# Mutating a minibinder against a bacterial DUF302 protein

The starting design is a 74-residue helical minibinder that rests its second and third helices, with their adjoining loops, against a bacterial DUF302 domain-containing protein.

Target sequence: MRLYLLEDFTSDQITAITSRLNEMELAGAMEGIYWLPCPQELLSDVQKDHTEECGPHCMAVEINGTELRMELLVRARNKLRCECVSYASPELRAHMIKYIDDMLTELDIYV

Starting design: RHYSKEILEKLEELREFVKENDSFAAVESFMGSLVSEVEDPEIARELSQVLKRILLALGAGQDFDEEYELIRLQ

On binder helix 2, Phe24 lies against the target's Trp35, Arg77 and Leu80, while Glu28 hydrogen-bonds to that tryptophan and pairs with that arginine. Binder Met31, Leu51 and Lys52 gather around target Met30, and backbone groups near the end of helix 3 hydrogen-bond to target Arg75 and Arg81.

All structures and binding outcomes here are predictions, with no affinity measurements behind them. Each mutant of the binder is compared with the working design, the best so far, and replaces it only if predicted to be better.

## Isoleucine in place of Leu51, alanine in place of Leu55

Both leucines belong to helix 3. Leu51 rests on target Met30, while Leu55 only grazes target Met30, Trp35 and Arg75. The modelled interaction is about as strong after the mutations as before. Ile51 loses steady contact, but binder Ala55 and Glu28 now meet Met30, and Lys52 pairs with target Glu62, which may offset the loss.

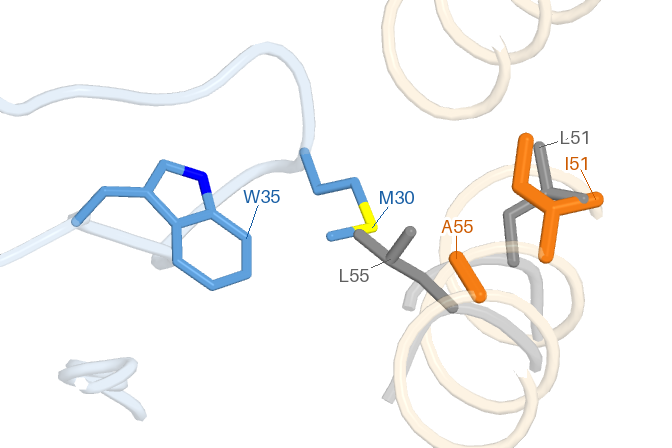
Isoleucine in place of Leu51 and alanine in place of Leu55 near target Met30 and Trp35, with old side chains gray, new ones orange and target residues blue. Each close-up shows one of several predicted models, with close polar atoms joined by dashes; a bond that most other predictions lack is treated as absent in the text.

## Glutamine in place of Ala60, tryptophan in place of Gly61

Ala60, at the end of helix 3, brushes target Leu73 and Arg75, and the loop residue Gly61 hydrogen-bonds through its backbone to target Arg81. The modelled interface neither improves nor deteriorates appreciably. Neither larger side chain finds a firm partner, and the backbone bonds from binder positions 59 and 61 disappear, apparently at little cost.

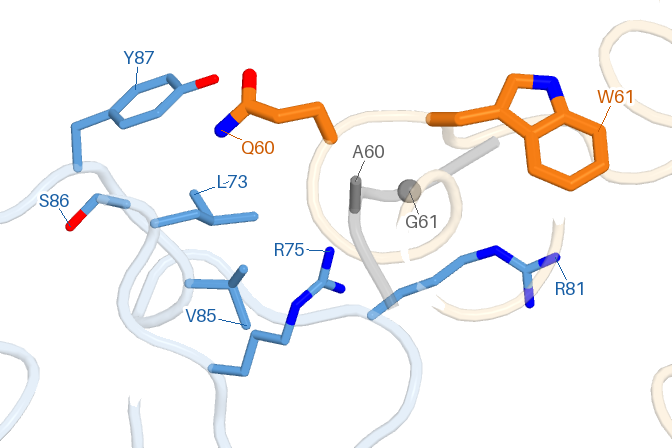
Glutamine in place of Ala60 and tryptophan in place of Gly61, with target Leu73, Arg75, Arg81 and Tyr87.

## Methionine in place of Leu58

Leu58 on helix 3 makes only glancing contact with target Leu80. This mutant is expected to bind about as well as the working design. The flexible methionine does settle against Leu80, but the added contact seems to be worth little.

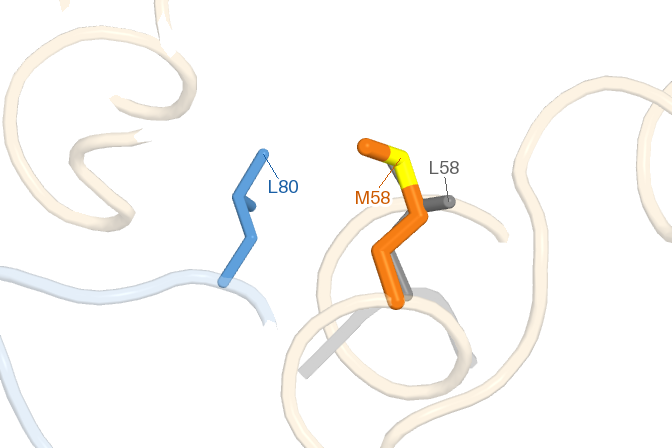
Methionine in place of Leu58, beside target Leu80.

## Asparagine in place of Ser23

Ser23, in the loop before helix 2, lies against target Asn78. With asparagine, the modelled interaction gets stronger, and this mutant becomes the working design. Asn23 keeps the packing and adds a hydrogen bond to Asn78. Its amide reaches farther than the serine hydroxyl and offers both a donor and an acceptor, which probably explains the gain.

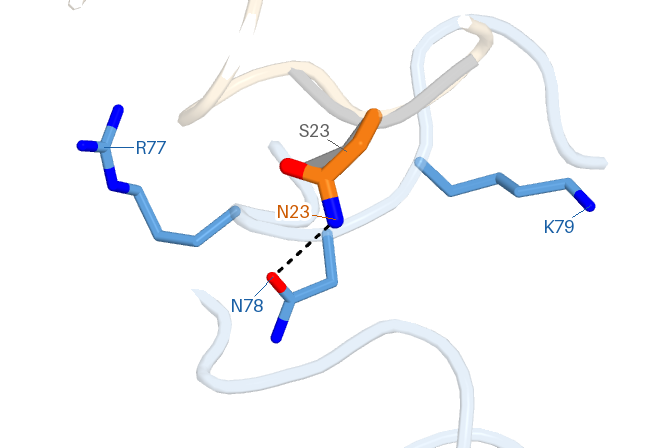
Asparagine in place of Ser23, with target Arg77, Asn78 and Lys79.

## Leucine in place of Phe24, methionine in place of Gly59

Phe24 on helix 2 contacts target Trp35, Arg77 and Leu80, and the backbone of Gly59 on helix 3 bonds to target Arg75. The modelled interface deteriorates. Leu24 retains the ring's packing partners and adds Arg75, while Met59 presses on target Leu73 and Arg75 without the backbone bond. Crowding at position 59 is a plausible cause, though this pair cannot separate the two effects.

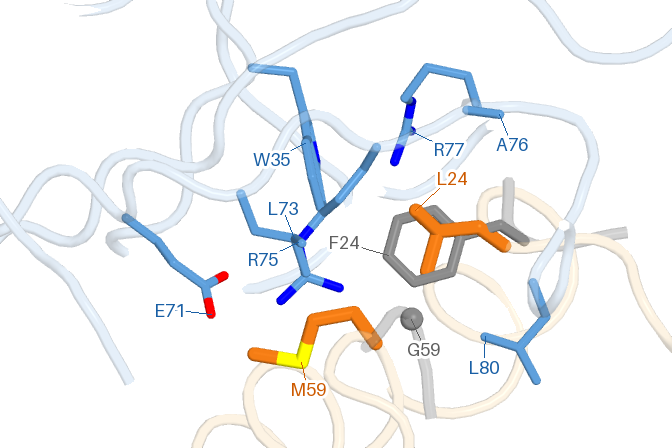
Leucine in place of Phe24 and methionine in place of Gly59, with target Trp35, Leu73, Arg75, Arg77 and Leu80.

## Tyrosine in place of Gln62, glutamate in place of Asp63

In the loop after helix 3, Gln62 bonds through its backbone to target Arg81, which Asp63 just reaches. Predicted binding is essentially unchanged. Glu63 forms a salt bridge with Arg81 and Tyr62 meets target Met1, but the backbone bond is gone, so the exchanges may cancel.

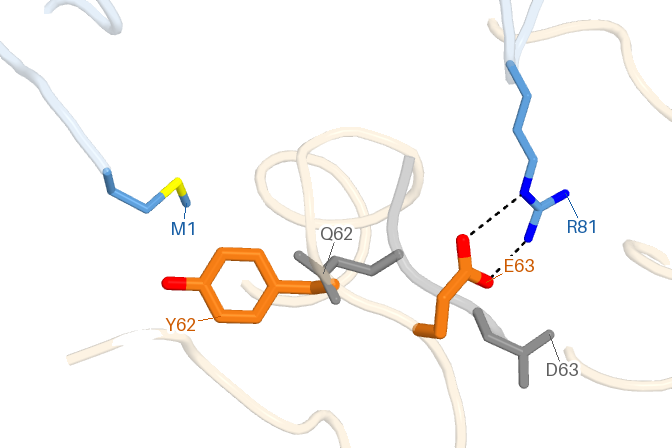
Tyrosine in place of Gln62 and glutamate in place of Asp63, with target Met1 and Arg81.

## Tryptophan in place of Val27

Val27 on helix 2 sits against target Leu80. The mutant is expected to be a weaker binder. Tryptophan contacts the same leucine and gains no new partner, while binder Gln62 loses its bond to target Arg81. The indole is probably too bulky for a space that valine already fills.

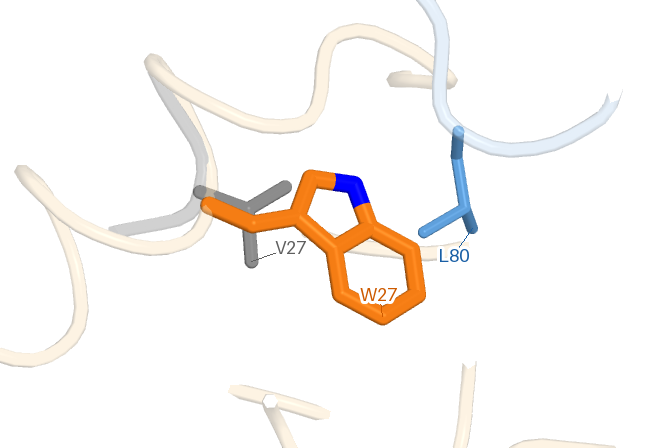
Tryptophan in place of Val27, beside target Leu80.

## Lysine in place of Ser36

Ser36 on helix 2 has no lasting contact with the target. The modelled interaction stays much the same. Lysine finds no partner either, so its charge presumably remains in solvent.

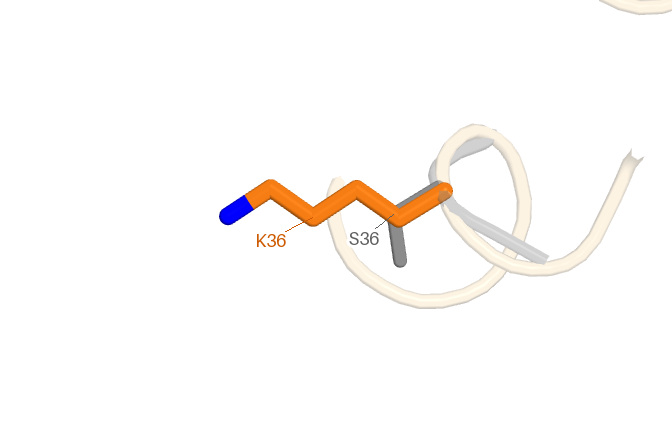
Lysine in place of Ser36, with no target residue near enough to draw.

## Glutamate in place of Phe24, aspartate in place of Ala25

These neighbours at the start of helix 2 both contact target Arg77, and Phe24 also touches target Trp35 and Leu80. The modelled interface holds roughly level. Both acids form salt bridges with Arg77, and Glu24 pairs with target Arg75 while retaining the old packing partners. The cost of stripping water from the carboxylates may consume what the charge pairing provides.

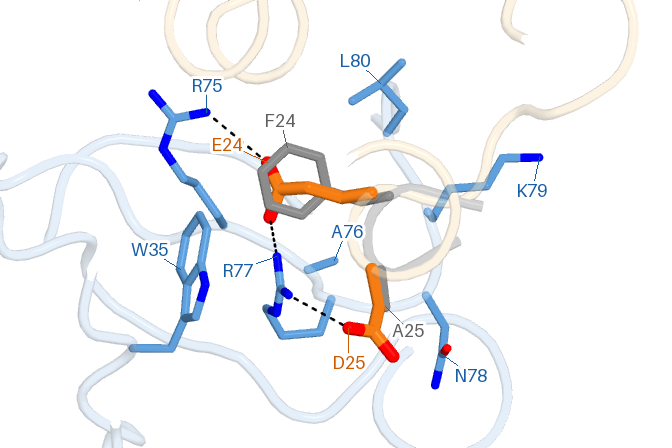
Glutamate in place of Phe24 and aspartate in place of Ala25, with target Trp35, Arg75, Arg77 and Leu80.

## Tryptophan in place of both Leu51 and Gly59

On helix 3, Leu51 touches target Met30 and the Gly59 backbone bonds to target Arg75. Here the modelled interaction gets much weaker. Trp51 still meets Met30, and Trp59 lies on target Leu73 and Arg75, but the backbone bonds from binder positions 59 and 62 are lost. Either ring could be holding the helix away from its seat, as Met59 may have done.

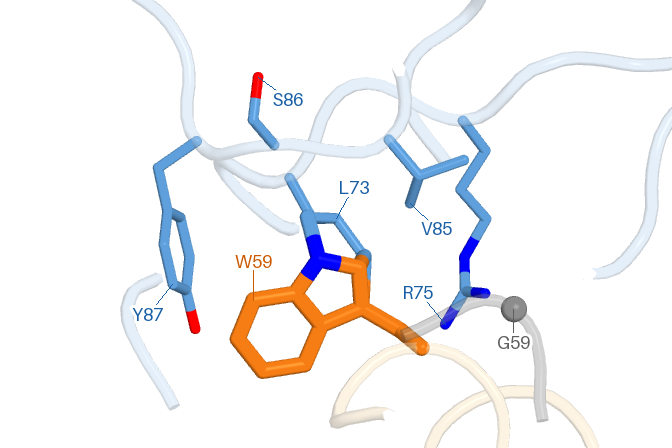
Tryptophan in place of Gly59 near target Leu73, Arg75 and Val85, with the old binder laid onto the new pose.

## Leucine in place of Phe24, glutamate in place of Gln49

Phe24 nestles among target Trp35, Arg77 and Leu80, whereas Gln49 on helix 3 has no steady partner. The modelled interface improves, and both mutations join Asn23 in the working design.

Leu24 preserves the packing and the backbone hydrogen bond with Arg77. Binder Leu55 now rests on Trp35 and Leu56 on target Arg75, although Gly59 and Gln62 give up their backbone bonds. Glu49 lies near the like charge of target Glu62, which offers no obvious benefit. The smaller leucine may let helix 3 settle closer, but neither mutation is tested alone. The result also points toward Met59 as the trouble in the earlier Leu24 mutant.

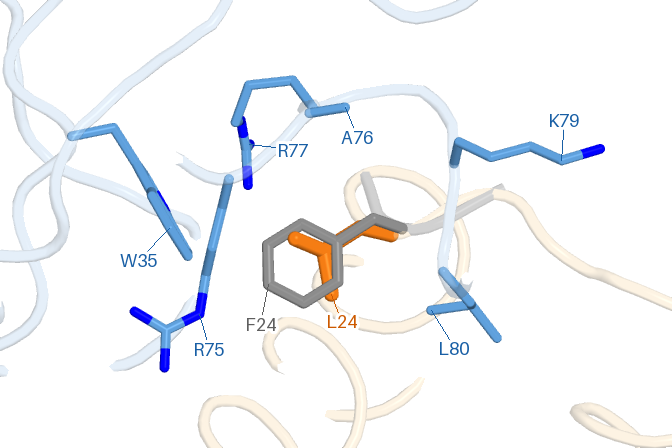
Leucine in place of Phe24, with target Trp35, Arg75, Arg77 and Leu80.

## Aspartate in place of Arg53, isoleucine in place of Leu58

Arg53 on helix 3 forms a salt bridge with target Glu62, close to target Arg69, and Leu58 skims target Leu80. A weaker binder is expected from this pair. Ile58 contacts Leu80, but Asp53 has no partner, and binder Leu55 and Leu56 lose their packing. The broken salt bridge may loosen helix 3, though the branched isoleucine could contribute.

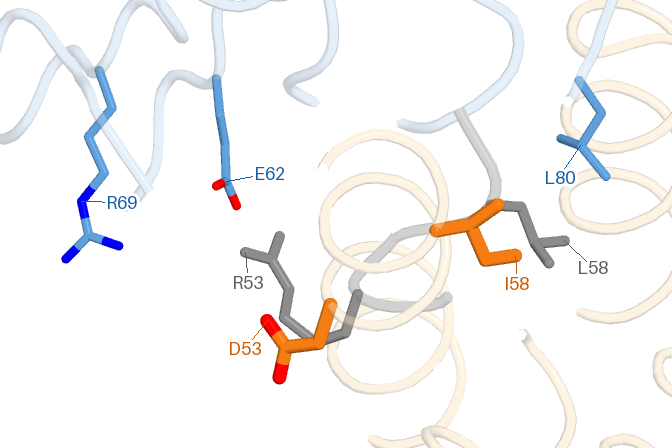
Aspartate in place of Arg53 and isoleucine in place of Leu58, with target Glu62, Arg69 and Leu80.

## Aspartate in place of Glu9, asparagine in place of Ser29

Glu9 on helix 1 makes no steady target contact, and Ser29 on helix 2 scarcely reaches target Ala29. Little changes in the modelled interaction. The new residues are just as uninvolved, consistent with positions outside the core of the interface.

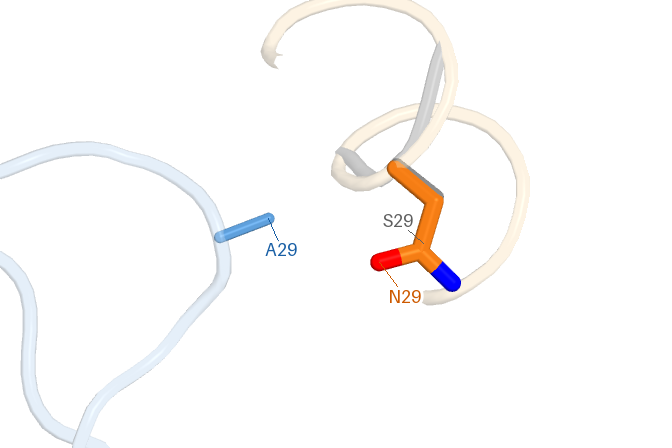
Asparagine in place of Ser29, beside target Ala29.

## Lysine in place of Leu56

Leu56 on helix 3 lies along target Arg75 and bonds to it through the backbone. The modelled interaction gets weaker. Lys56 keeps the bond and pairs with target Glu62, but its packing on Arg75 is gone, as is that of binder Leu55 on target Trp35. Binder Arg53 also loses Glu62, so the mutant appears to sacrifice nonpolar contact merely to swap salt bridges.

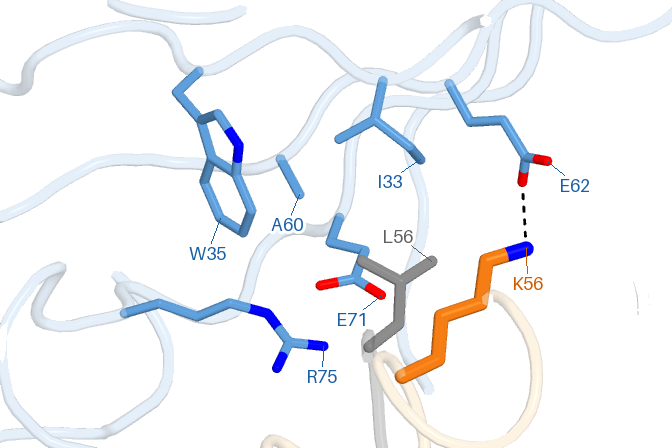
Lysine in place of Leu56, with target Ile33, Trp35, Glu62 and Arg75.

## Threonine in place of Val27, proline in place of Ser29

Within helix 2, Val27 contacts target Leu80 and Ser29 grazes target Ala29. The modelled interface deteriorates sharply. The more polar Thr27 hardly reaches Leu80, Pro29 gains nothing, and binder Asn23 loses its hydrogen bond to target Asn78. Proline, lacking a backbone amide hydrogen, may also distort the helix, so either mutation could be responsible.

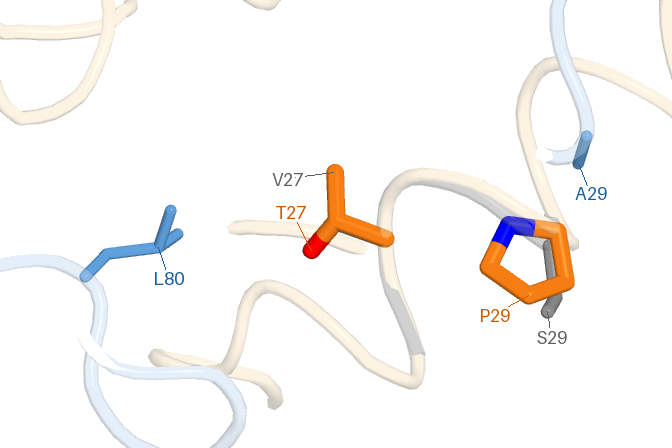
Threonine in place of Val27 and proline in place of Ser29, with target Ala29 and Leu80.

## Asparagine in place of Ser29

Ser29, lightly touching target Ala29, is now changed alone. The mutant is expected to bind much like the working design. Asn29 makes the same faint contact, suggesting that this peripheral site accepts either small polar residue.

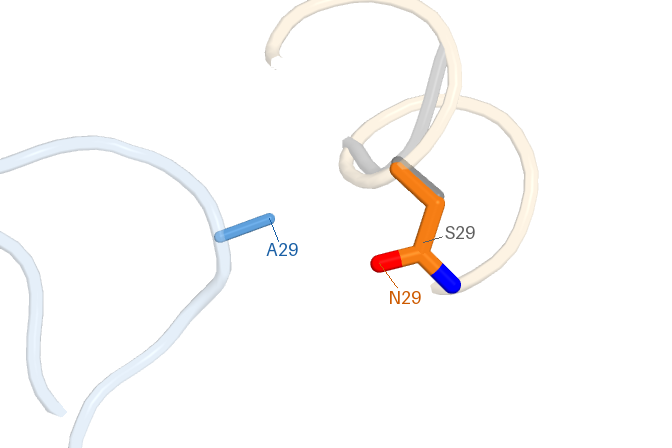
Asparagine in place of Ser29 as a single mutation, next to target Ala29.

## Tyrosine in place of Ser48, methionine in place of Gln62

Ser48 on helix 3 brushes target Met30, and Gln62 in the following loop now only skims target Arg81. This mutant is expected to be a far weaker binder. Tyr48 lies on target Met30 and Glu31 and bonds to the Glu31 backbone, while binder Leu51 loses Met30 and Lys52 loses its own bond to Glu31. Since Met62 remains marginal, displacement by the tyrosine seems the likelier cause, though it is not isolated.

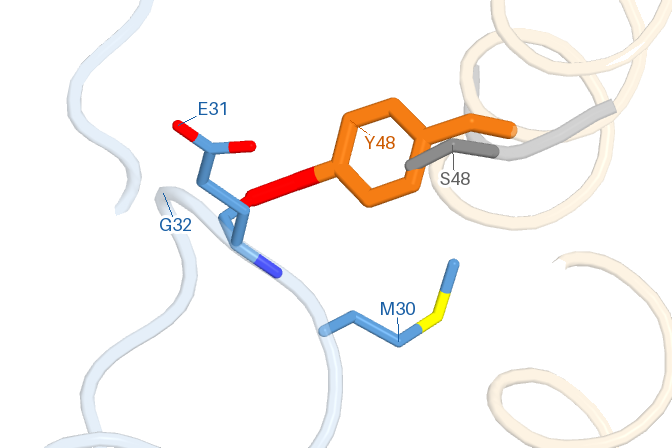
Tyrosine in place of Ser48, with target Met30, Glu31 and Gly32.

## Proline in place of Gly59

Gly59, late in helix 3, lightly touches target Leu73, Arg75, Leu80 and Val85. With proline, the modelled interface deteriorates. Pro59 contacts Arg75, but binder Leu55 and Leu56 lose their packing and Leu24 loses its backbone bond with target Arg77. The ring probably crowds a close approach and may strain the helix too.

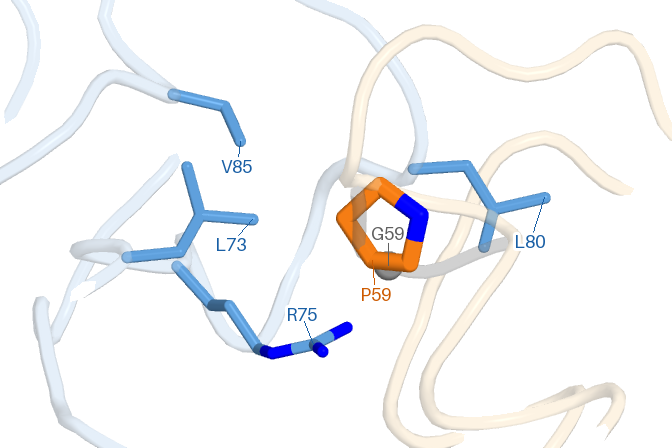
Proline in place of Gly59, with target Leu73, Arg75, Leu80 and Val85.

## Isoleucine in place of Leu24, alanine in place of Leu55

Leu24 and Leu55 meet target Trp35 from helices 2 and 3, and Leu24 also contacts target Arg77 and Leu80. The modelled interaction gets far weaker. Neither replacement reaches Trp35, the backbone bond from position 24 to Arg77 is lost, and binder Val27 leaves Leu80. Ala55 is tolerated in the earlier mutant containing Phe24, so the cause may be isoleucine's shape or the loss of both contacts with Trp35 together.

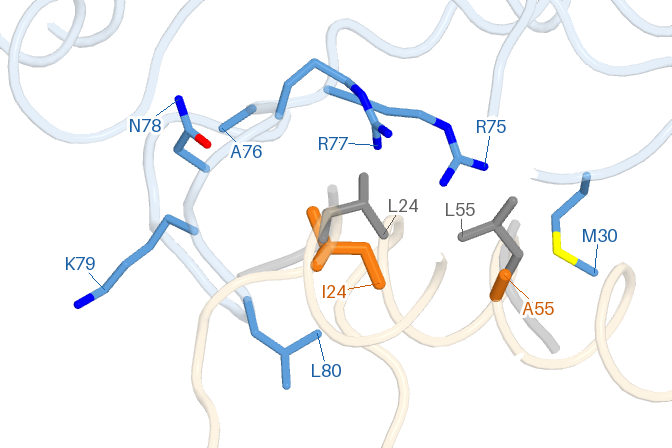
Isoleucine in place of Leu24 and alanine in place of Leu55, with target Met30, Arg75, Arg77 and Leu80.

## The final design and what the target wants

The best design carries asparagine in place of Ser23, leucine in place of Phe24 and glutamate in place of Gln49. It is expected to be a stronger binder than the starting design, and its interface is predicted with confidence.

Final design: RHYSKEILEKLEELREFVKENDNLAAVESFMGSLVSEVEDPEIARELSEVLKRILLALGAGQDFDEEYELIRLQ

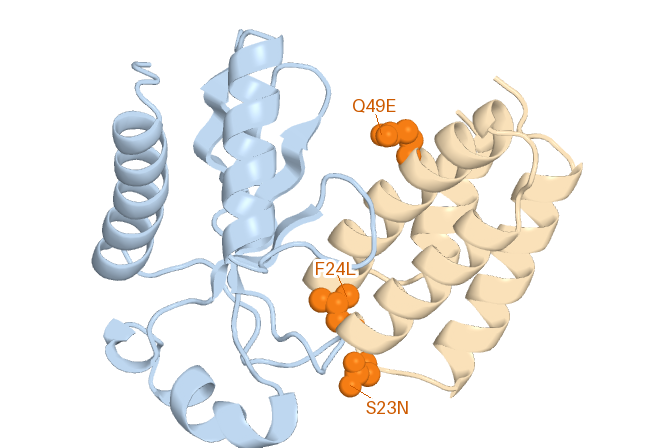
The whole final complex, with the target pale blue, the binder pale orange and side chains that differ from the start as orange spheres.

The predictions favor a core of medium-sized nonpolar side chains. Binder Leu24 and Leu55 cover target Trp35, binder Val27 meets target Leu80, binder Leu56 lies along target Arg75, and binder Met31 and Leu51 contact target Met30. Around this core they favor well-placed polar groups: an amide at position 23 for target Asn78, acids at 22 and 28 for target Lys79 and Arg77, and arginine at 53 for target Glu62. The roles of positions 22, 28 and 31 are inferred from contacts alone.

Glycine is preferred at binder position 59, since every mutant replacing it is predicted to bind more weakly, though only proline is tested alone. The models also argue against tryptophan at 27 and lysine at 56 and, less certainly because the mutations come in pairs, against large rings at 48 or 51, proline within helix 2 and uncovering target Trp35. A new salt bridge or peripheral contact is not enough to raise predicted affinity, especially when it displaces an existing interaction.